Nanobody variants against dynein light chain

Target, dynein light chain (Amniota): MGENKAEIKDTDMTDEMQKQAVQCALQALEQHSPECNVAANIKREFDRRYSPTWHCVVGRNFSSCVTHETNHFIFAYLGHVALLLFKSS

Starting nanobody (VHH), numbered sequentially along the chain: QVQLQESGGGLVQAGGSLRLSCAASGRTSELEAMAWFRQTPGKEREFVAAIIPRAPATLYADSVKGRLTISRGNAKNTVSLQMNVLKPDDTAVYYCAAGPDESLFDMAYWGQGTQVTVSS

Predicted structure:
């Protein structure tokens, strides 16, 4: 079941980084946290693993305009949840 | 702890334009994102647009992309929503929202809303 709900719409990440982004996001979404800090959790993990500064947005049917570091951008759907994750500056 | 004040709503004919503004005051240093949502009677609030100034990034609901533009306002802690080519379906109460993270599911702070009415 793990990644069968992930639909990567646009990315310039390496394959390994894409896998880590999807896994991290699915884990954050599956946690039944009362704070509902899915985006913050994903950002903190990527800041730790791949150095600052990452931004993560979770929501529904949206598109974005971002300035990002090359090879550090992904936009994906995890079920009905849209995930935007990118590194700036 | 943070107060949000919307302005700029009103009545406009289809095809017209409006510019909404939202000013944040109080403990604004904790804010990472500001956003606009809208609501028609009997329906849930709908995401419209968001801005993350430090990214920088702008985000738009698919239903409004290309017609609405979110930007930072002239004053600190202010955002604007430029609304062009308005349609009757854009009629709603528009709410400013803000939060300490970038999750659009649960914004921490909300304004009281400003009515936008688009006549056919």
């Amino acid at each position: 079941m793990g990644e069968n709900k992930a639909e990567i719409k646009d990315t310039d990440m390496t394959d390994e980084m894409q896998k880590q982004a999807v896994q991290c996001a699915l884990q954050a979404l599956e946690q039944h946290s009362p704070e509902c800090n899915v985006a913050a959790n994903i950002k903190r993990e990527f800041d730790r693993r791949y150095s600052p500064t990452w931004h993560c947005v979770v929501g529904r049917n949206f598109s974005s305009c971002v300035t990002h570091e090359t090879n550090h951008f992904i936009f994906a759907y995890l079920g009905h949840v849209a995930l935007l994750l990118f590194k700036s500056s | 702890q943070v107060q949000l004040q919307e302005s700029g709503g009103g009545l406009v004919q289809a095809g017209g334009s409006l510019r909404l503004s939202c000013a944040a005051s109080g403990r604004t240093s904790e804010l990472e994102a500001m956003a606009w949502f809208r609501q028609t009677p009997g329906k849930e609030r709908e995401f419209v647009a968001a801005i993350i100034p430090r990214a920088p990034a702008t985000l738009y609901a698919d239903s409004v992309k290309g017609r609405l533009t979110i930007s930072r306002g002239n004053a600190k802690n202010t955002v604007s929503l430029q609304m062009n080519v308005l349609k009757p379906d854009d009629t709603a109460v528009y709410y400013c929202a803000a939060g300490p993270d970038e999750s659009l599911f649960d914004m921490a702070y909300w304004g009281q809303g400003t009515q936008v009415t688009v006549s056919s």

Every structure and every effect on binding described here was computed, not measured.

1. A55Y made a far poorer predicted binder than the starting design, which remained the current lead. In CDR2, the alanine had rested against target H55 and F86. With tyrosine there, the complex could not be modelled reliably, possibly because a phenol ring needed much more room than the methyl group it replaced.

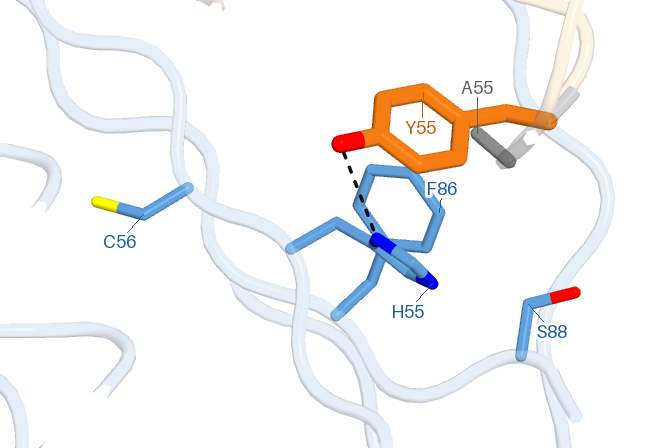
Binder edit A55Y near target H55, C56, F86 and S88, with the old side chain in gray, the new one in orange and target residues in blue. Here and below, any dashes link polar atoms that lie close in one sampled model; the text counts only contacts that most of the models share.

2. T58V/S103D scored about level with the current lead and was not kept. In CDR2, valine preserved the threonine's backbone hydrogen bond with target C65, an interaction that needs no side-chain hydroxyl. In CDR3, the serine had only grazed target C36, A39 and V58, whereas the aspartate lay against N37 and V58. Binder D101 gained a hydrogen bond to target N37, binder E102 a backbone hydrogen bond with target V58, and binder L104 a contact with that same valine. These additions brought no net predicted benefit.

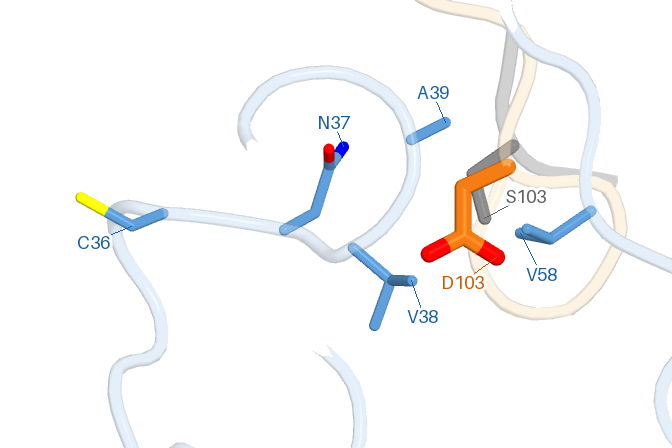
Binder edit S103D with target C36, N37, V38, A39 and V58.

3. With A57Y, the design scored far below the current lead. This CDR2 alanine had sat against target V66 and F86, and the tyrosine variant gave no dependable binding geometry. The hydrophobic surroundings might have suited a ring chemically, but there was probably too little space so close to the paired backbones of the two chains.

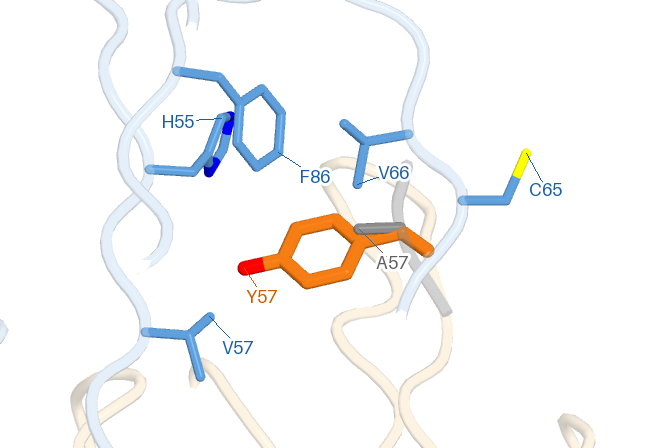
Binder edit A57Y with target H55, V57, C65, V66 and F86.

4. P56L was a poorer predicted binder and was dropped. Proline and leucine at this CDR2 position both made only glancing contact with target C65, V66 and T67, so the larger hydrophobic side chain found nothing more to cover. Binder D62 added a contact with target F62. The contacts did not explain the decline.

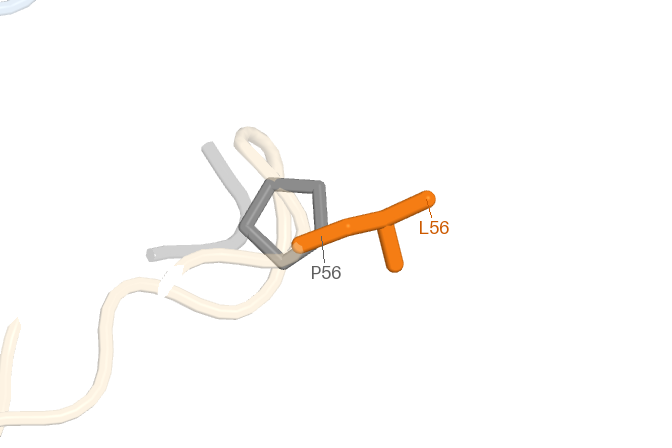
Binder edit P56L, with no target residue close enough to be drawn.

5. I52V/L104R fell far below the current lead. In CDR2, I52 had lightly brushed target H55 and V57, while L104 in CDR3 had leaned on V57. The variant could not be placed on the target with confidence. A long, charged arginine may have been a bad match for that nonpolar spot, but shortening the isoleucine could also have mattered, and neither edit was tried alone.

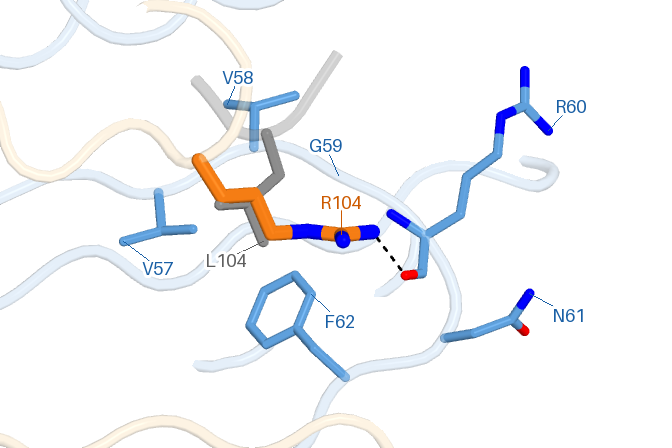
Binder edit L104R with target V57, V58, G59, R60, N61 and F62.

6. D101V gave a better predicted binder and became the current lead. The CDR3 aspartate had been at the fringe of target helix residues N37 and A40, whereas the valine lay lightly against strand residues H55, C56 and V57. Binder E102 gained a contact with target K43, binder L59 with target L84, and binder D62 with target F62, while binder A55 lost its contact with target H55. Since the valine itself touched so little, the benefit may have come from removing a charge and letting the loop settle differently.

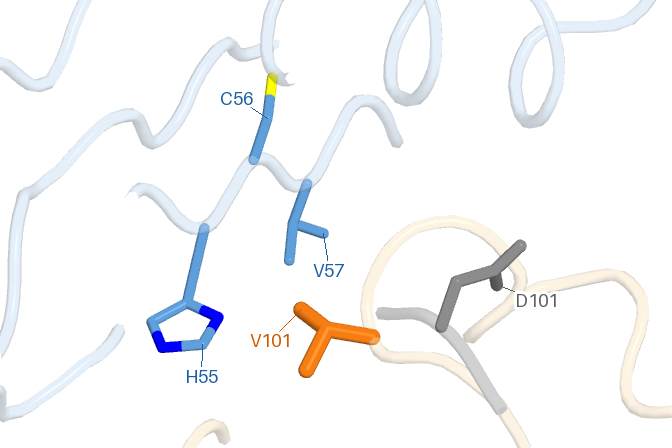
Binder edit D101V with target H55, C56 and V57, the old binder laid onto the new pose.

7. F105L scored far below the new lead. The CDR3 phenylalanine had covered target V57, V58 and G59, but leucine reached only V58 of these, along with E35. Binder E102 lost its contacts with target A39 and A40 and formed a hydrogen bond to H55. Binder P56 left target T67, and binder L59 picked up target S64. A flat ring probably lay along this stretch of strand better than a branched side chain could, especially over a glycine, which leaves the backbone exposed.

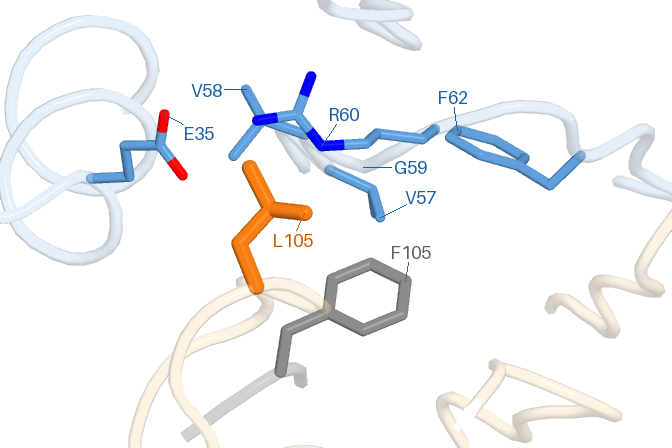
Binder edit F105L with target E35, V57, V58, G59, R60 and F62.

8. G99N produced a far poorer predicted binder. Neither residue at this CDR3 position made lasting contact with the target, yet the interface changed elsewhere. Binder P56 lost its backbone hydrogen bond and packing with target T67, and binder L59 lost target L84. Binder A55 gained contact with target H55 and a backbone hydrogen bond to S88, and binder E102 bonded to H55. The effect was presumably indirect: glycine may have allowed a loop shape that was harder to reach with a side chain present.

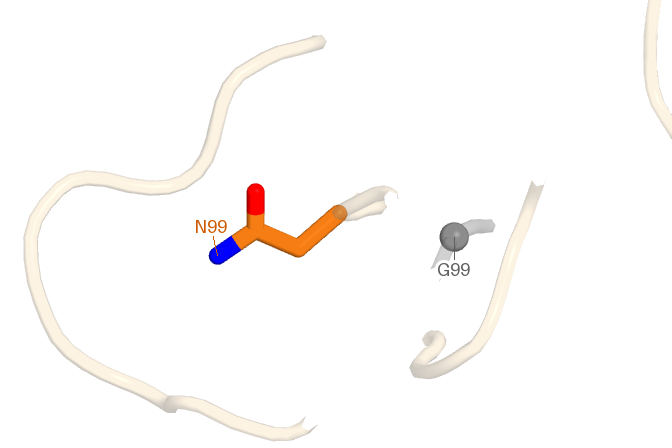
Binder edit G99N, with no target residue close enough to be drawn.

9. A57G/D106N scored above the current lead and replaced it, carrying D101V along. In CDR2, the alanine's contact with target V66 gave way to a backbone hydrogen bond between the glycine and target C65. In CDR3, asparagine lay against target C36 just as aspartate had, but without the charge. Binder I52 gained contact with target F86, binder L59 with target S64, and binder K65 formed a hydrogen bond to target S63. Removing the methyl group may have let CDR2 approach the target strand more closely, although the gain could not be assigned to either edit alone.

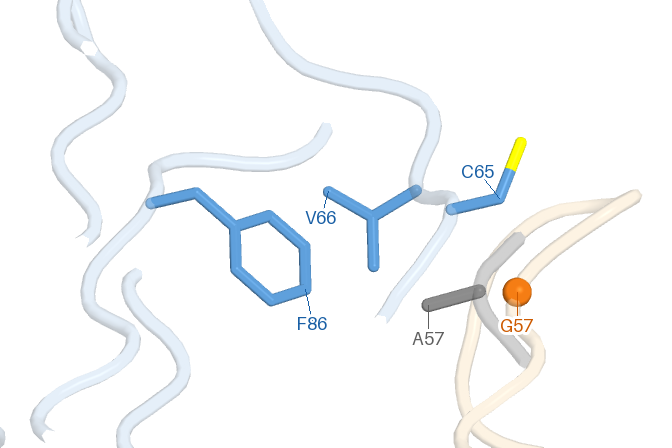
Binder edit A57G with target C65, V66 and F86.

10. S103D, this time alone, was a far poorer predicted binder than the current lead. Neither serine nor aspartate held a steady contact with the target, but the nanobody shifted its position. Binder I52 lost target F86, binder V101 lost target H55, and the hydrogen bond from binder K65 to target S63 disappeared. The same edit had been tolerated alongside T58V in variant 2, so its cost seemed to depend on the surrounding sequence.

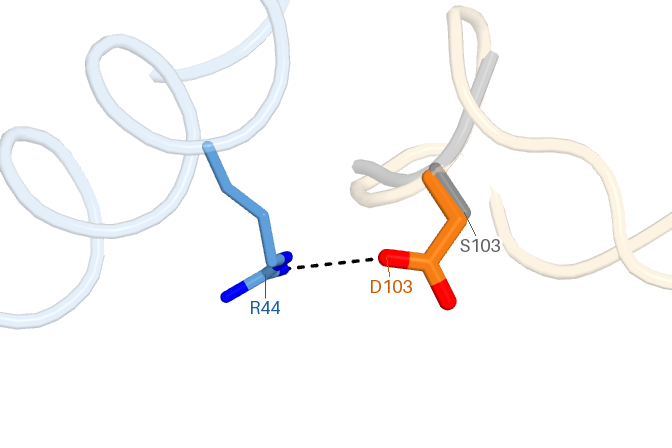
Binder edit S103D with target R44, the old binder laid onto the new pose.

11. The pair P56R/F105L scored below the current lead. In CDR2, arginine contacted target T67 where proline had contacted C65, and neighboring binder A55 gained a backbone hydrogen bond with T67. In CDR3, leucine gave up the phenylalanine's hold on target V57, V58 and G59 and touched E35 instead. Binder I52 also lost target F86. Variant 7 made the missing ring a likely cause, though this pair alone could not separate the edits.

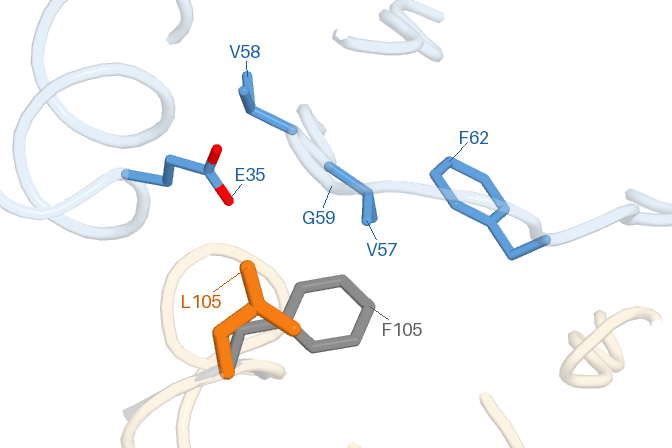
Binder edit F105L with target E35, V57, V58, G59 and F62.

12. F105L by itself also made a poorer predicted binder than the current lead. Leucine merely skimmed target V58 and G59 and no longer reached V57, and binder I52 again lost target F86. This edit was therefore enough to cause a decline without P56R. Hydrophobic character alone apparently could not replace the ring's broad face.

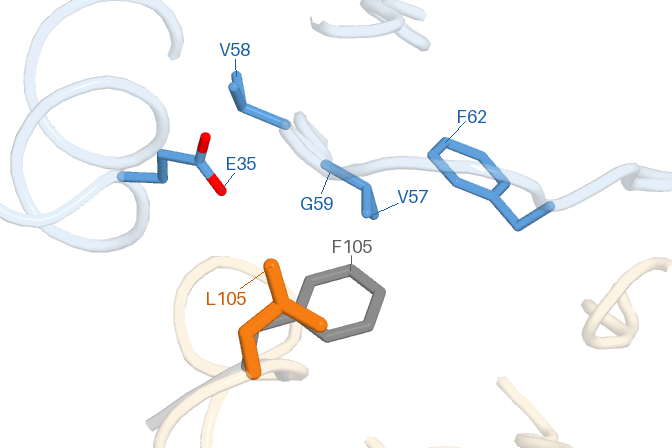
Binder edit F105L with target E35, V57, V58, G59 and F62.

13. A33I came in below the current lead. Neither side chain at this CDR1 position made a persistent target contact. Binder V101 moved from target H55 to A40, and binder E102 lost A39 and A40, while binder F47 gained target F62 and binder A55 gained target H55. The bulkier isoleucine may have nudged CDR3 from within the nanobody, a change the new contacts did not make up for.

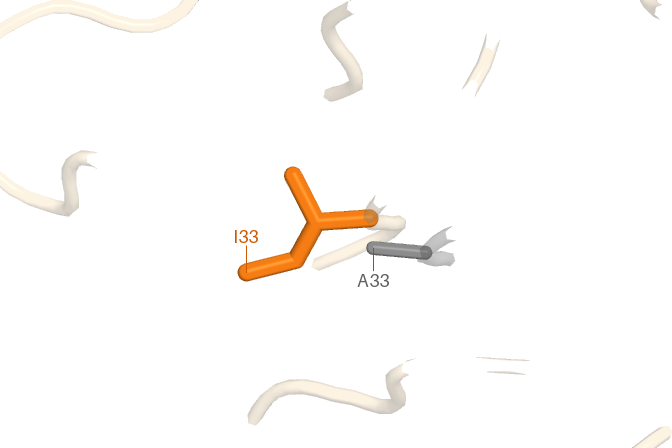
Binder edit A33I, with no target residue close enough to be drawn.

14. E102L left the design a far poorer predicted binder. The CDR3 glutamate had spanned two parts of the target, lying against helix residues A39, A40 and K43 and strand residue C56, and hydrogen bonding to the C56 backbone. Leucine contacted only target V57. Binder V101 moved from target H55 to A40 and binder L104 gained target G59 and F62, but the links from binder I52 to target F86 and from binder K65 to target S63 were lost. Leucine cannot form a side-chain hydrogen bond, and it probably also missed a favorable charge interaction near target K43.

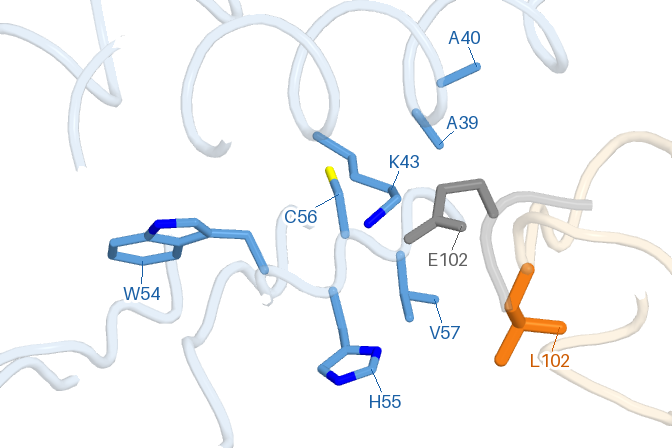
Binder edit E102L with target A39, A40, K43, W54, H55, C56 and V57.

15. E102Q/F105L scored far below the current lead. Glutamine formed a hydrogen bond to target H55 but kept none of the glutamate's contacts with A39, A40, K43 or C56. Leucine touched target E35 and G59 and lost V57 and V58. Binder L59 also lost target S64, and binder V101 lost target H55. The drop was larger than for F105L alone on the same lead, suggesting that glutamate's charge mattered as well as its length and polarity.

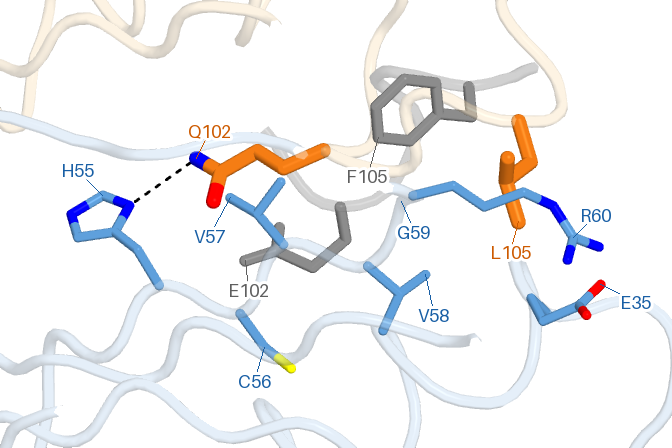
Binder edits E102Q/F105L with target E35, H55, C56, V57, V58, G59 and R60.

16. R54N/P56R was neither a better nor a poorer predicted binder, and the current lead stayed. In CDR2, R54 had only brushed target T67, S88 and S89, so little was given up when asparagine made no steady contact. Arginine at binder position 56 again traded target C65 for T67. Binder A55 gained a backbone hydrogen bond with target T67 while binder I52 lost target F86, changes that may have offset each other.

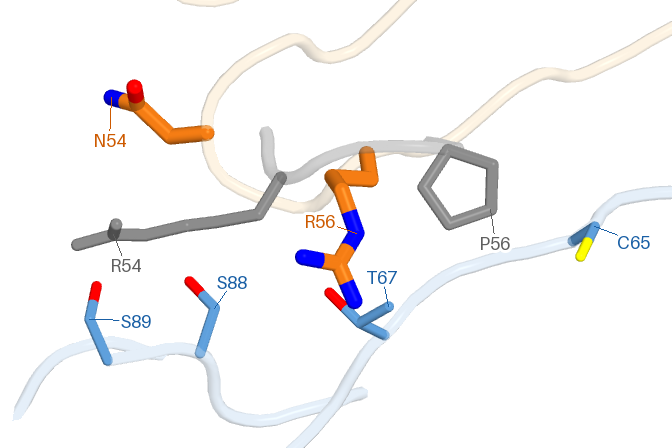
Binder edits R54N/P56R with target C65, T67, S88 and S89.

17. With E32W, the design scored far below the current lead. The CDR1 glutamate had made marginal contact with target H55, and tryptophan found no stable partner on the target. The large ring thus added no binding surface, but so small a change in contacts did not account for so large a drop.

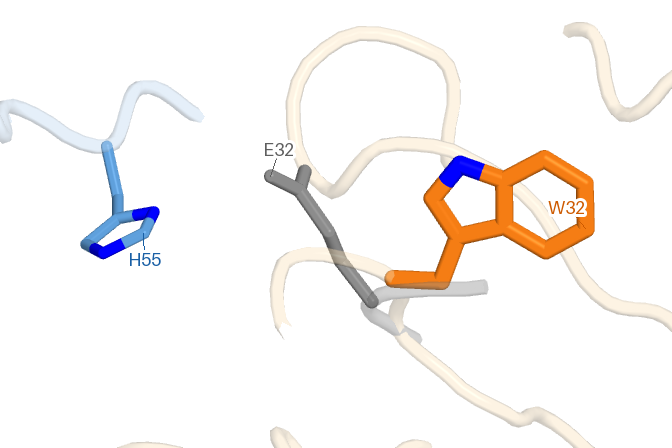
Binder edit E32W with target H55.

18. P56R alone scored about the same as the current lead and was not adopted. It reproduced the earlier exchange: arginine contacted target T67 instead of C65, binder A55 gained the backbone hydrogen bond with T67, and binder I52 lost target F86. This supported F105L as the source of the decline in variant 11. It also showed that proline was not essential here, even though leucine had fared worse in the starting design.

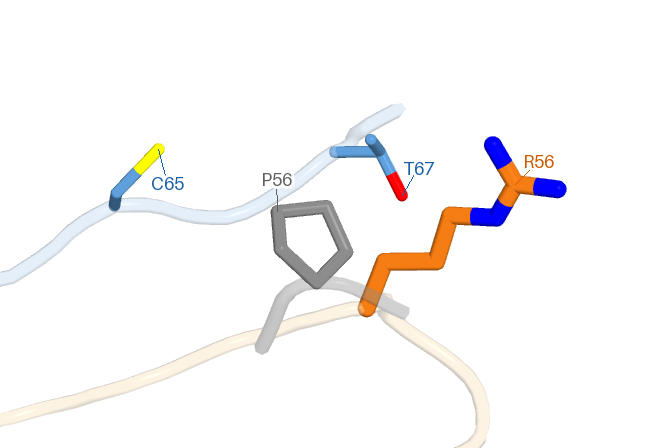
Binder edit P56R with target C65 and T67.

19. N106S made no clear difference to predicted binding, so the current lead was retained. Serine lay against target C36 as asparagine had, suggesting that this CDR3 position did not specifically need an amide. Binder I52 lost target F86 and binder V101 lost target H55 at no evident cost, so losing those two contacts was unlikely to explain the declines in other variants by itself.

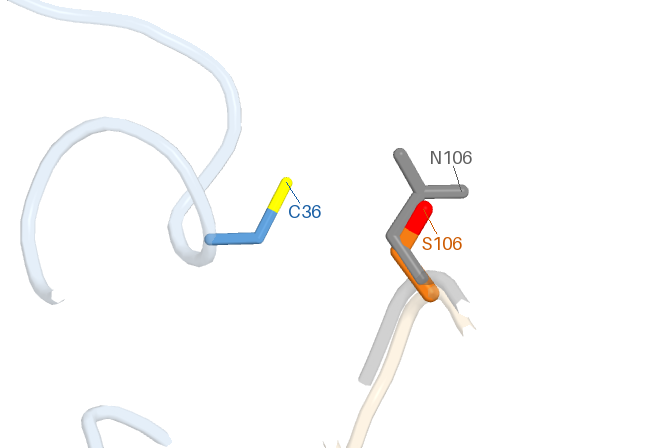
Binder edit N106S with target C36.

The best design overall was variant 9, carrying A57G/D101V/D106N. It was a far better predicted binder than the starting nanobody, and its interface was modelled with confidence.

Final sequence: QVQLQESGGGLVQAGGSLRLSCAASGRTSELEAMAWFRQTPGKEREFVAAIIPRAPGTLYADSVKGRLTISRGNAKNTVSLQMNVLKPDDTAVYYCAAGPVESLFNMAYWGQGTQVTVSS

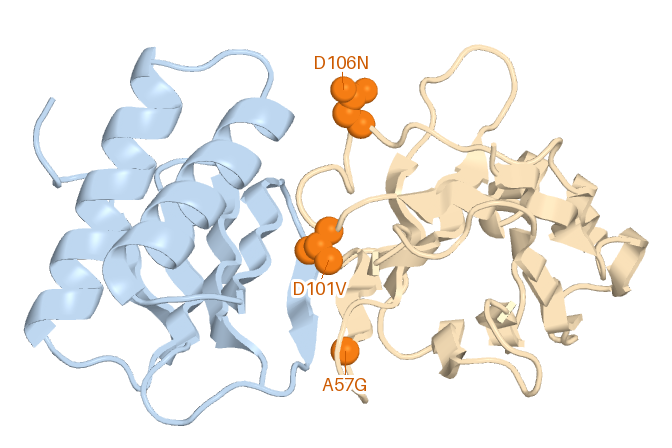
The whole final complex, with the target in pale blue, the binder in pale orange and the side chains that differ from the start as orange spheres.

The predictions favored a binder that paired its backbone with the target's N61 to C65 stretch. Binder G57 and T58 bonded to target C65, binder Y60 to target S63, and binder D62 to target N61. Side chains supported this pairing: binder L59 covered target V57, F62 and S64, binder I52 lay against target V66 and F86, and binder K65 bonded to target S63. Small residues were favored over tyrosine at binder positions 55 and 57, while position 56 accepted proline or arginine.

In CDR3, the predictions favored glutamate at position 102, reaching target A39, A40, K43 and the C56 backbone, and a phenylalanine ring at 105 over target V57 to G59. Valine was preferred to aspartate at 101, beside target H55, and a small neutral polar residue, asparagine or serine, served at 106 against target C36.

They argued against leucine at binder positions 56, 102 and 105, the I52V/L104R pair, and aspartate at 103 in the improved design. Added bulk at binder positions 32, 33 and 99 was also disfavored, even though those residues had little or no contact with the target.